Target, calpastatin from a Rhodospirillaceae bacterium: MTDFYVKHFVEAHEATIADVLTELRKGKKQSHWMWFIYPIINGLSQSYMGTYYAIGSIAEASAFINHNYLGSNYKQCLEAILQNKHKTCLEILDSKVDDEKLRSSLTLFEDLSSDSLTKETIQICLKHFYEDERCKKTLAFLEKVKTDS

Starting design, a 92-residue minibinder: SLEEAMRKFKVRMVKLYSKYGALYFSPDEDLNSTDNSEGAELPKELLKLMRAFWSVQKLHEEGKLSDEQTKKYMEIFEKRFEELAKLLEAQE

Predicted complex (target, then binder):
């Protein structure tokens, strides 16, 4: 059981997910939730919230994206973003920092989800919003773990 | 249970910070902000409370605090949270 990897994410989703979906379906982020909706690897964020919710290992990343609740929320939020694909993610997320975080998060989870629909949704977002350009630092993290096993 | 009470309290803190941090800071400016407005100090105080709570939660999970010691900390945290929540809500 990988409960200790995801407990803090489940709590944050419980607190915010209804507001997150409302904001995204309206096409504009209005509160702070990127840290735990679209997590990124450790070292890409300087804030205390970013450090608290940072992903430090493949085991943690896999536990997040393959958790029934968290993985479903991840996909639903992406679907809400895609409902507004006439806007850029910069316009939807209202911050260059958050736009970059989304690309980094999508890069991290693309090949870790066991759900083909989630993987497909991630890939659609990467192609549409980011011209299939992935986060290089996140790719390096993923490659380093492969060589360490 | 104590663990459930702590979980519910954490949920309340995250929700409040998600809402009121957005009024004063970008996502990466939390404790580093130089904004001296009176309203900017309250989200910083909330984040400090959250950090203190995370430390106590970790010690309890590691068996380094008893349930009774943890309950005493929780009483202090909940009182401070209610004070901060009231002040933050009054600024709207």
């Amino acid at each position: 059981m990988t409960d200790f990897y995801v407990k803090h994410f489940v709590e944050a989703h419980e607190a915010t997910i209804a507001d997150v979906l409302t904001e995204l379906r309206k096409g504009k982020k209005q509160s702070h939730w990127m840290w735990f909706i679209y997590p990124i690897i450790n070292g890409l964020s300087q804030s205390y919230m970013g450090t608290y919710y940072a992903i430090g290992s493949i085991a943690e990343a896999s536990a997040f994206i393959n958790h029934n609740y968290l993985g479903s929320n991840y996909k639903q939020c992406l679907e809400a973003i895609l409902q507004n694909k006439h806007k850029t993610c910069l316009e939807i997320l209202d911050s260059k920092v958050d736009d970059e975080k989304l690309r980094s998060s999508l890069t991290l989870f693309e090949d870790l989800s066991s759900d083909s629909l989630t993987k497909e949704t991630i890939q659609i977002c990467l192609k549409h919003f980011y011209e299939d350009e992935r986060c290089k630092k996140t790719l390096a993290f993923l490659e380093k773990v492969k060589t360490d096993s | 249970s104590l663990e459930e009470a702590m979980r519910k309290f954490k949920v309340r803190m995250v929700k409040l910070y998600s809402k009121y941090g957005a009024l004063y800071f970008s996502p990466d400016e939390d404790l580093n902000s130089t904004d001296n407005s009176e309203g900017a100090e309250l989200p910083k105080e909330l984040l400090k409370l959250m950090r203190a709570f995370w430390s106590v939660q970790k010690l309890h999970e590691e068996g380094k605090l008893s349930d009774e010691q943890t309950k005493k900390y929780m009483e202090i945290f909940e009182k401070r949270f209610e004070e901060l929540a009231k002040l933050l809500e009054a600024q709207e």

The binder's first helix lies along target Glu11, Ala12, Glu14 and Ala15, beside Phe36. The loop that follows reaches target His32, Trp35, Ser45 and Ser47, and the second helix covers target Tyr48, Met49 and Tyr52. All structures and binding effects here are computed rather than measured, and may be mistaken.

Every mutation is in the binder. Each variant is built on and compared with the parent, the best design up to that point.

## Variant 1: Lys10Asn and Val14Tyr

In the first helix, Lys10 forms a salt bridge with target Glu11 and a hydrogen bond with Tyr52, while Val14 sits against target Ala12, Ala15 and Phe36. The variant ranks far worse, with no reliable binding pose. Tyrosine may be too large for valine's space, though the paired mutations cannot be separated here.

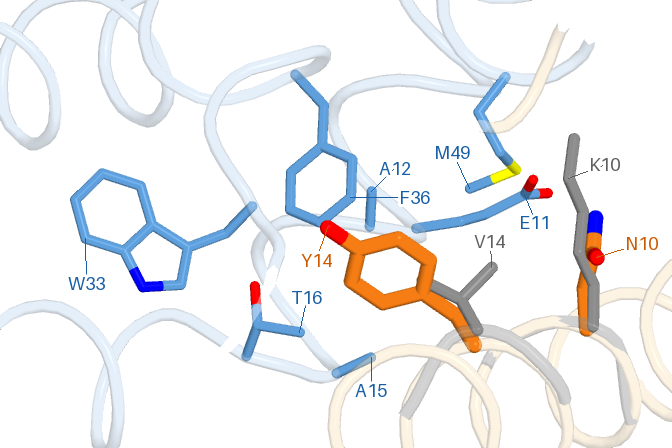
Val14Tyr and Lys10Asn overlaid on the parent's pose near target Glu11, Ala12, Ala15 and Phe36, with old side chains gray, new ones orange and target residues blue. Only one of the repeated predictions is pictured each time, with dashes for its possible hydrogen bonds; the text follows the consensus of the predictions, so the two can differ.

## Variant 2: Val14Gln

Val14, in its niche among target Ala12, Ala15 and Phe36, now changes alone. The result is a much poorer predicted binder that cannot be placed with confidence. Burying a polar amide against these nonpolar side chains is probably costly.

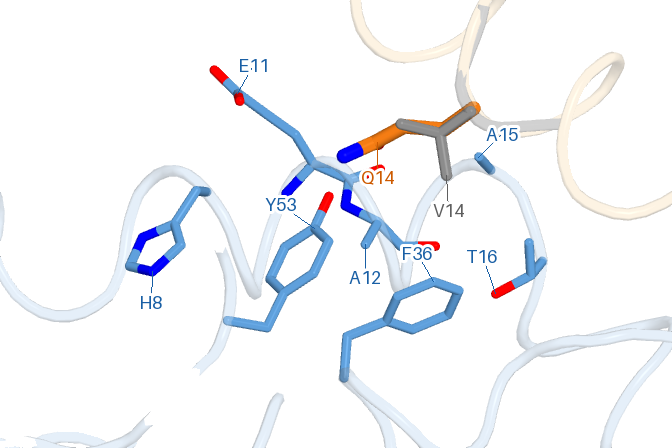
Val14Gln overlaid on the parent's pose, with target Ala12, Ala15 and Phe36.

## Variant 3: Arg7Ile and Arg51Lys

Arg7, in the first helix, touches target Glu11 and pairs with Glu14; Arg51, in the second, rests on target Tyr48. This variant is predicted to bind far worse, and its pose is uncertain. Isoleucine cannot keep the salt bridge, a plausible cause, although Arg51Lys may contribute.

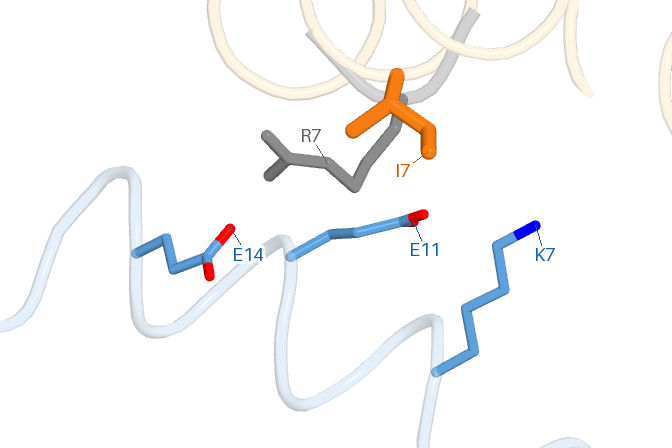
Arg7Ile with target Lys7, Glu11 and Glu14.

## Variant 4: Lys15Tyr and Asp30Phe

Lys15 bridges to target Asp19 and hydrogen-bonds to the Ala15 backbone. The binder's loop residue Asp30 touches target Ser47 and bonds to the Tyr48 backbone. Together the mutations are predicted to be strongly deleterious, and no dependable complex emerges. Both replace a charged group with a bulky ring, probably sacrificing polar interactions.

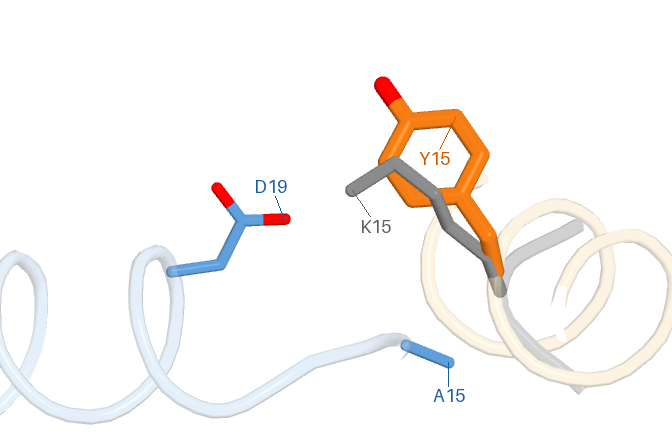
Lys15Tyr overlaid on the parent's pose, beside target Ala15 and Asp19.

## Variant 5: Gly21Ser

Gly21, late in the first helix, hydrogen-bonds through its backbone to target His32. The variant ranks far better and becomes the parent. Ser21 only grazes target His32 and Trp35, and binder Ala22 loses its hydrogen bond to His32, but binder Pro27 now reaches target Ser95 and Asp98. The benefit may be indirect: serine is less flexible than glycine and could steady the helix end and adjoining loop.

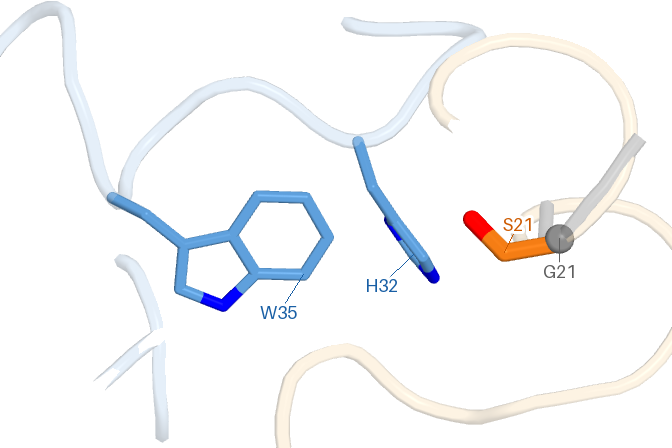
Gly21Ser with target His32 and Trp35.

## Variant 6: Ser18Val and Glu61Phe

Ser18, in the first helix, hydrogen-bonds to the backbone of target His32, and Glu61, in the second, pairs with target Lys7. The variant is a poorer predicted binder. Val18 instead touches target Thr16 and Phe36, and Phe61 meets target Phe4. These greasy contacts apparently do not repay the lost polar ones, even with binder Asp30 and Leu31 gaining contact with target Tyr48.

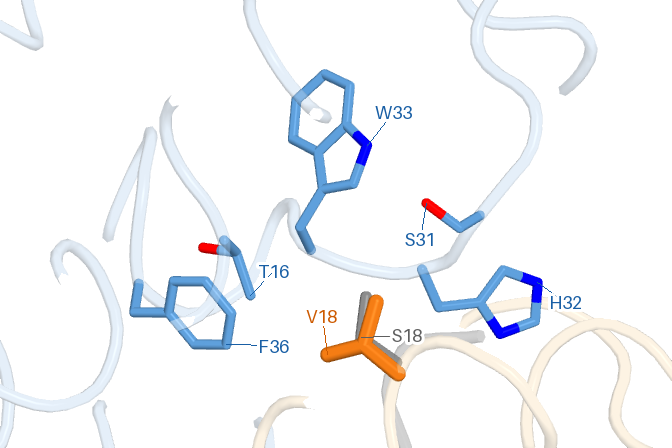
Ser18Val with target Thr16, His32 and Phe36.

## Variant 7: Phe25Asn

Phe25, in the loop, makes a backbone hydrogen bond to target His32. The mutation is predicted to be deleterious. Asn25 has no lasting contact with the target, and binder Pro27 leaves target His32, Ser95 and Asp98. The phenyl ring may help hold the loop in shape.

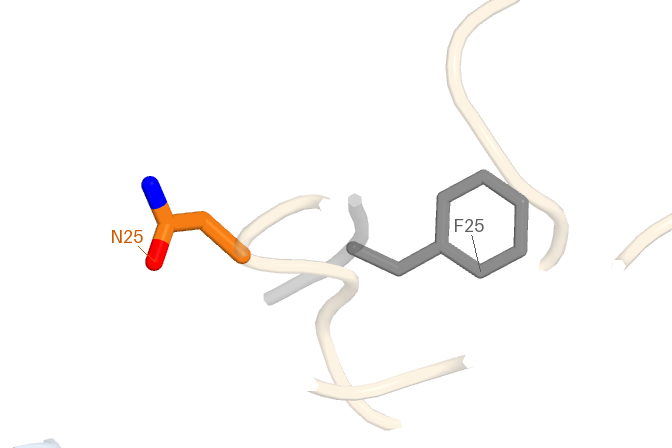
Phe25Asn with the old binder overlaid on the new pose, and no target residue near enough to draw.

## Variant 8: Val14Leu and Trp54Tyr

Val14 nestles against target Ala12, Ala15 and Phe36, while Trp54, in the second helix, spans target Tyr48, Met49 and Tyr52. This pair ranks worse. Leu14 no longer touches target Ala15, and Tyr54 loses target Met49. Leucine's different branching, the smaller ring at 54, or both may loosen the fit.

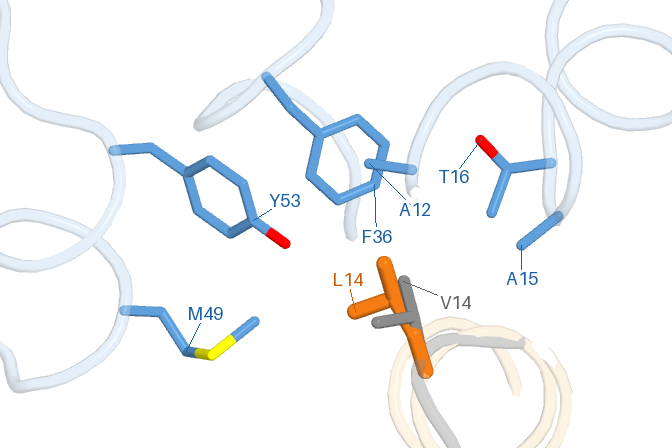
Val14Leu with target Ala12, Ala15 and Phe36.

## Variant 9: Phe53Tyr and Glu61Asp

Both sit in the second helix, where Phe53 makes no consistent target contact and Glu61 pairs with target Lys7. The variant is predicted to bind better, and both mutations carry forward. Tyr53 also stays off the target, and the shorter Asp61 only brushes target Lys7, which pairs with binder Glu3 instead and lies close to binder Lys10. Binder Pro27 adds target Val97. These shifts do not clearly explain the gain.

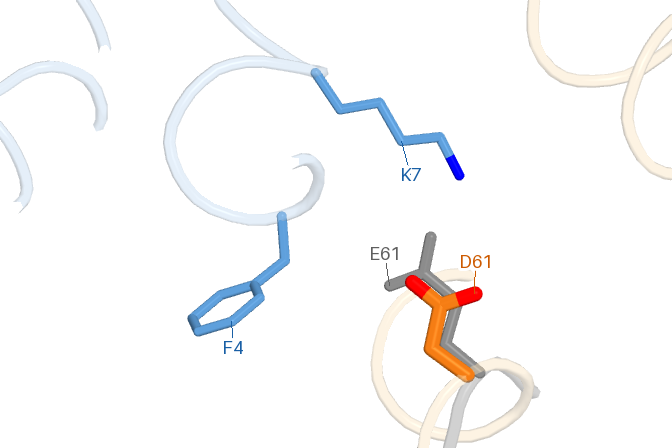
Glu61Asp with target Phe4 and Lys7.

## Variant 10: Val11Arg and Asp61Gln

Val11, in the first helix, lies against target Glu11, Glu14 and Ala15; Asp61 is at the fringe of target Lys7. The combination ranks worse. Arg11 keeps valine's contacts and adds a salt bridge to target Glu14, but Gln61 falls out of contact and binder Val14 loses target Ala15. Arginine's bulk may disturb the neighboring packing, or removing the charge at 61 may matter.

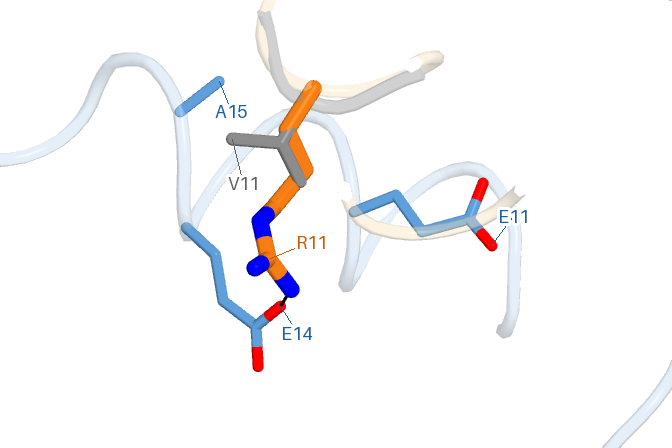
Val11Arg with target Glu11, Glu14 and Ala15.

## Variant 11: Asp28Tyr and Asp30Ser

In the loop, Asp28 hydrogen-bonds to target Ser45, Ser47 and the Gln46 backbone, and pairs with Lys101. Asp30 bonds to the backbone of target Tyr48 and Met49. The variant is a far poorer predicted binder, lacking a credible pose. Removing both carboxylates probably dismantles the network that anchors the loop.

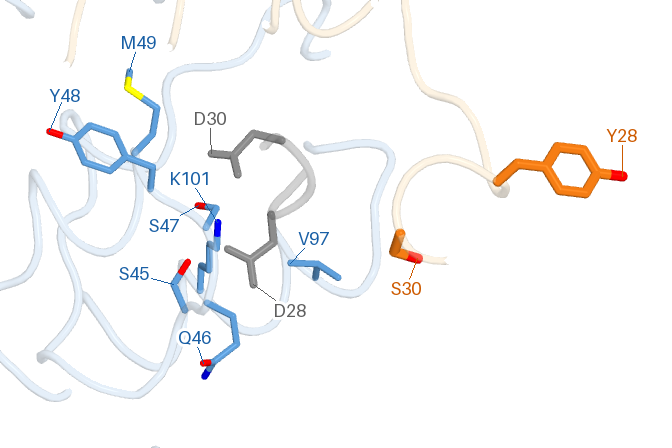
Asp28Tyr and Asp30Ser overlaid on the parent's pose, with target Ser45 to Met49 and Lys101.

## Variant 12: Lys10Val and Arg51Met

Lys10 pairs with target Glu11 but also sits near the like-charged target Lys7; Arg51 leans on target Tyr48. The mutations are jointly predicted to be beneficial, and the variant becomes the parent. Val10 still touches target Glu11 and Met51 still touches Tyr48, while binder Trp54 gains a hydrogen bond to target Tyr52. Relief of charge repulsion, or a nonpolar partner for the tyrosine ring, may outweigh the lost salt bridges at binder Lys10 and Glu3.

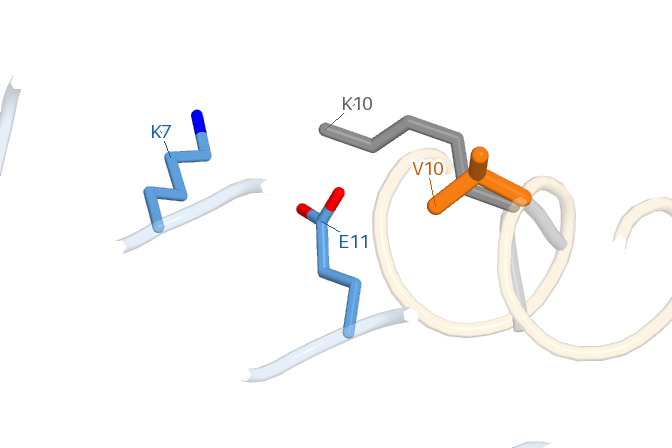
Lys10Val with target Lys7 and Glu11.

## Variant 13: Leu47Tyr

Leu47, in the second helix, contacts target Tyr48 and Met49. With tyrosine there, the design is predicted to bind worse. Tyr47 keeps the same neighbors, while binder Asp28 loses its bond to the target Gln46 backbone. The larger ring may nudge the loop, though the evidence is thin.

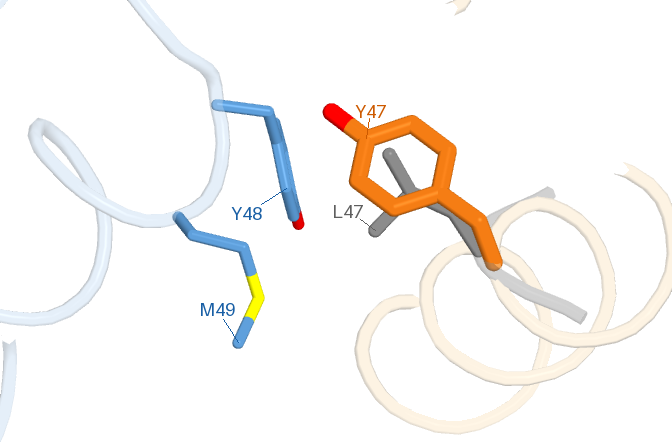
Leu47Tyr with target Tyr48 and Met49.

## Variant 14: Asp30Glu

Asp30 touches target Ser47 and hydrogen-bonds to the Tyr48 backbone. The mutation is predicted to be neutral and is not kept. Glu30 adds hydrogen bonds to target Ser47 and the Met49 backbone, and binder Asp28 trades its bond to target Gln46 for one to Trp35. Either acid seems able to serve here, and the extra bonds bring no net gain.

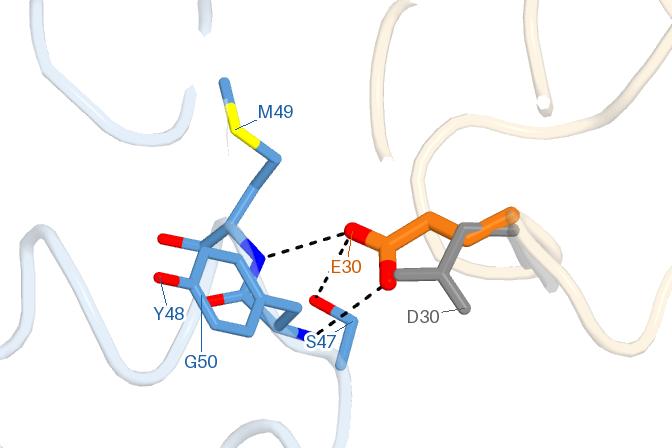
Asp30Glu with target Ser47, Tyr48 and Met49.

## Variant 15: Tyr17Asn and Phe25Arg

Tyr17, in the first helix, lies against target Trp35 and Met49, and the Phe25 backbone bonds to target His32. The variant ranks far below the parent, and its placement is unreliable. Asparagine probably leaves a hydrophobic patch uncovered, while losing the ring at 25 may unsettle the loop, as suspected for Phe25Asn.

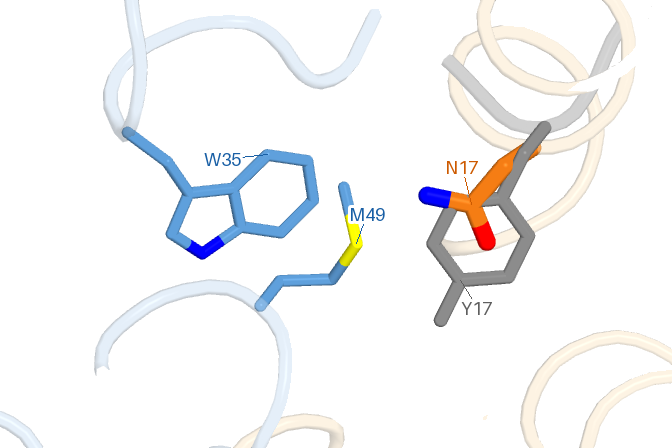
Tyr17Asn with target Trp35 and Met49.

## Variant 16: Val14Ile

Val14 occupies the space by target Ala12, Ala15 and Phe36. The variant ranks about the same, so the parent stays. Ile14 keeps those contacts and adds target Glu11, while binder Asp61 pairs with target Lys7. Isoleucine branches next to the backbone as valine does, which may be why it fits.

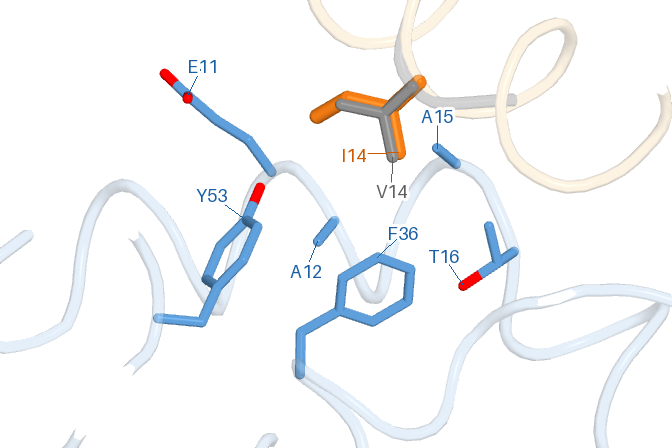
Val14Ile with target Glu11, Ala12, Ala15 and Phe36.

## Variant 17: Val14Tyr

Val14 again starts among target Ala12, Ala15 and Phe36. This variant is predicted to bind far worse and has no trustworthy pose. Tyrosine alone is enough to cause the drop, probably through crowding, so it could also account for variant 1.

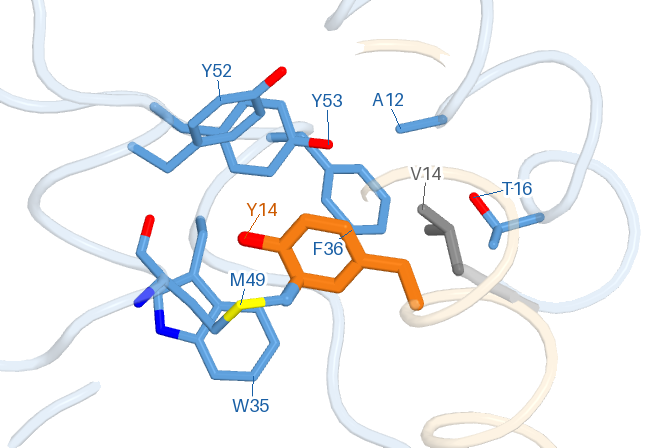
Val14Tyr with target Ala12, Trp35, Phe36 and Met49.

## Variant 18: Val14Ile and Gln57Glu

Val14 contacts target Ala12, Ala15 and Phe36, while Gln57, in the second helix, skims target Lys7, Glu11 and Tyr52. The pair is predicted to be neutral, and neither is kept. Ile14 preserves valine's contacts. Glu57 and Asp61 both pair with target Lys7, but Glu57 also approaches target Glu11, so attraction and repulsion may cancel.

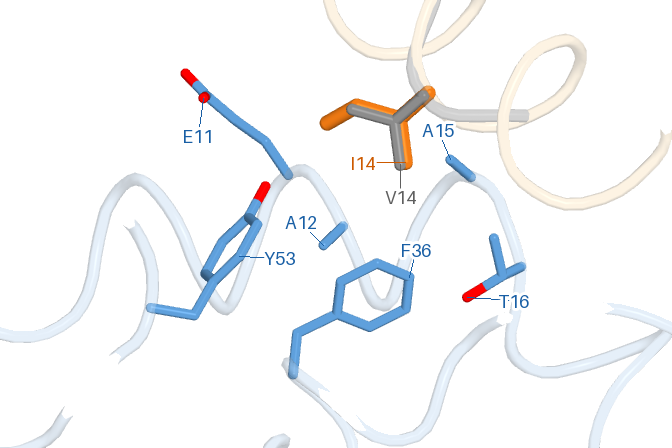
Val14Ile with target Ala12, Ala15 and Phe36.

## The final design

Variant 12 is the best overall, carrying Lys10Val, Gly21Ser, Arg51Met, Phe53Tyr and Glu61Asp. It ranks far better than the starting design, and its interface is predicted with confidence.

Final sequence: SLEEAMRKFVVRMVKLYSKYSALYFSPDEDLNSTDNSEGAELPKELLKLMMAYWSVQKLHDEGKLSDEQTKKYMEIFEKRFEELAKLLEAQE

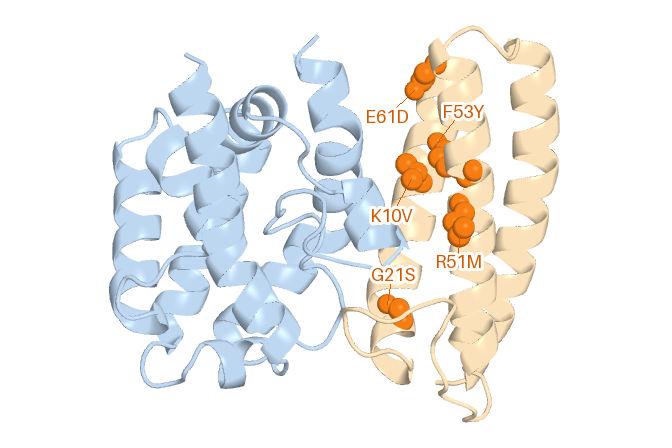
The final complex, with the target pale blue, the binder pale orange and side chains that differ from the start as orange spheres.

## What the target wants

On the first helix, the predictions favor valine or isoleucine at binder position 14, facing target Ala12, Ala15 and Phe36; tyrosine and glutamine should be avoided there. Binder Val11 and Tyr17 extend this packing, with Arg7 and Lys15 meeting target Glu14 and Asp19, and Ser18 bonding to target His32. Support for these flanking residues comes from paired mutations and is less certain.

Around the loop, the predictions favor serine over glycine at binder position 21, phenylalanine at 25, Asp28 near target Ser45, and either acid at 30 to meet the target Tyr48 backbone. On the second helix, binder Leu47, Met50, Met51 and Trp54 give target Tyr48, Met49 and Tyr52 a largely nonpolar cover, with leucine preferred to tyrosine at 47.

Near target Lys7 and Glu11, a charge that attracts one can repel the other, and the favored design has an uncharged valine at binder position 10. Added salt bridges and hydrogen bonds do not reliably improve predicted binding, so they are a poor reason to disturb the close packing or the loop's anchors.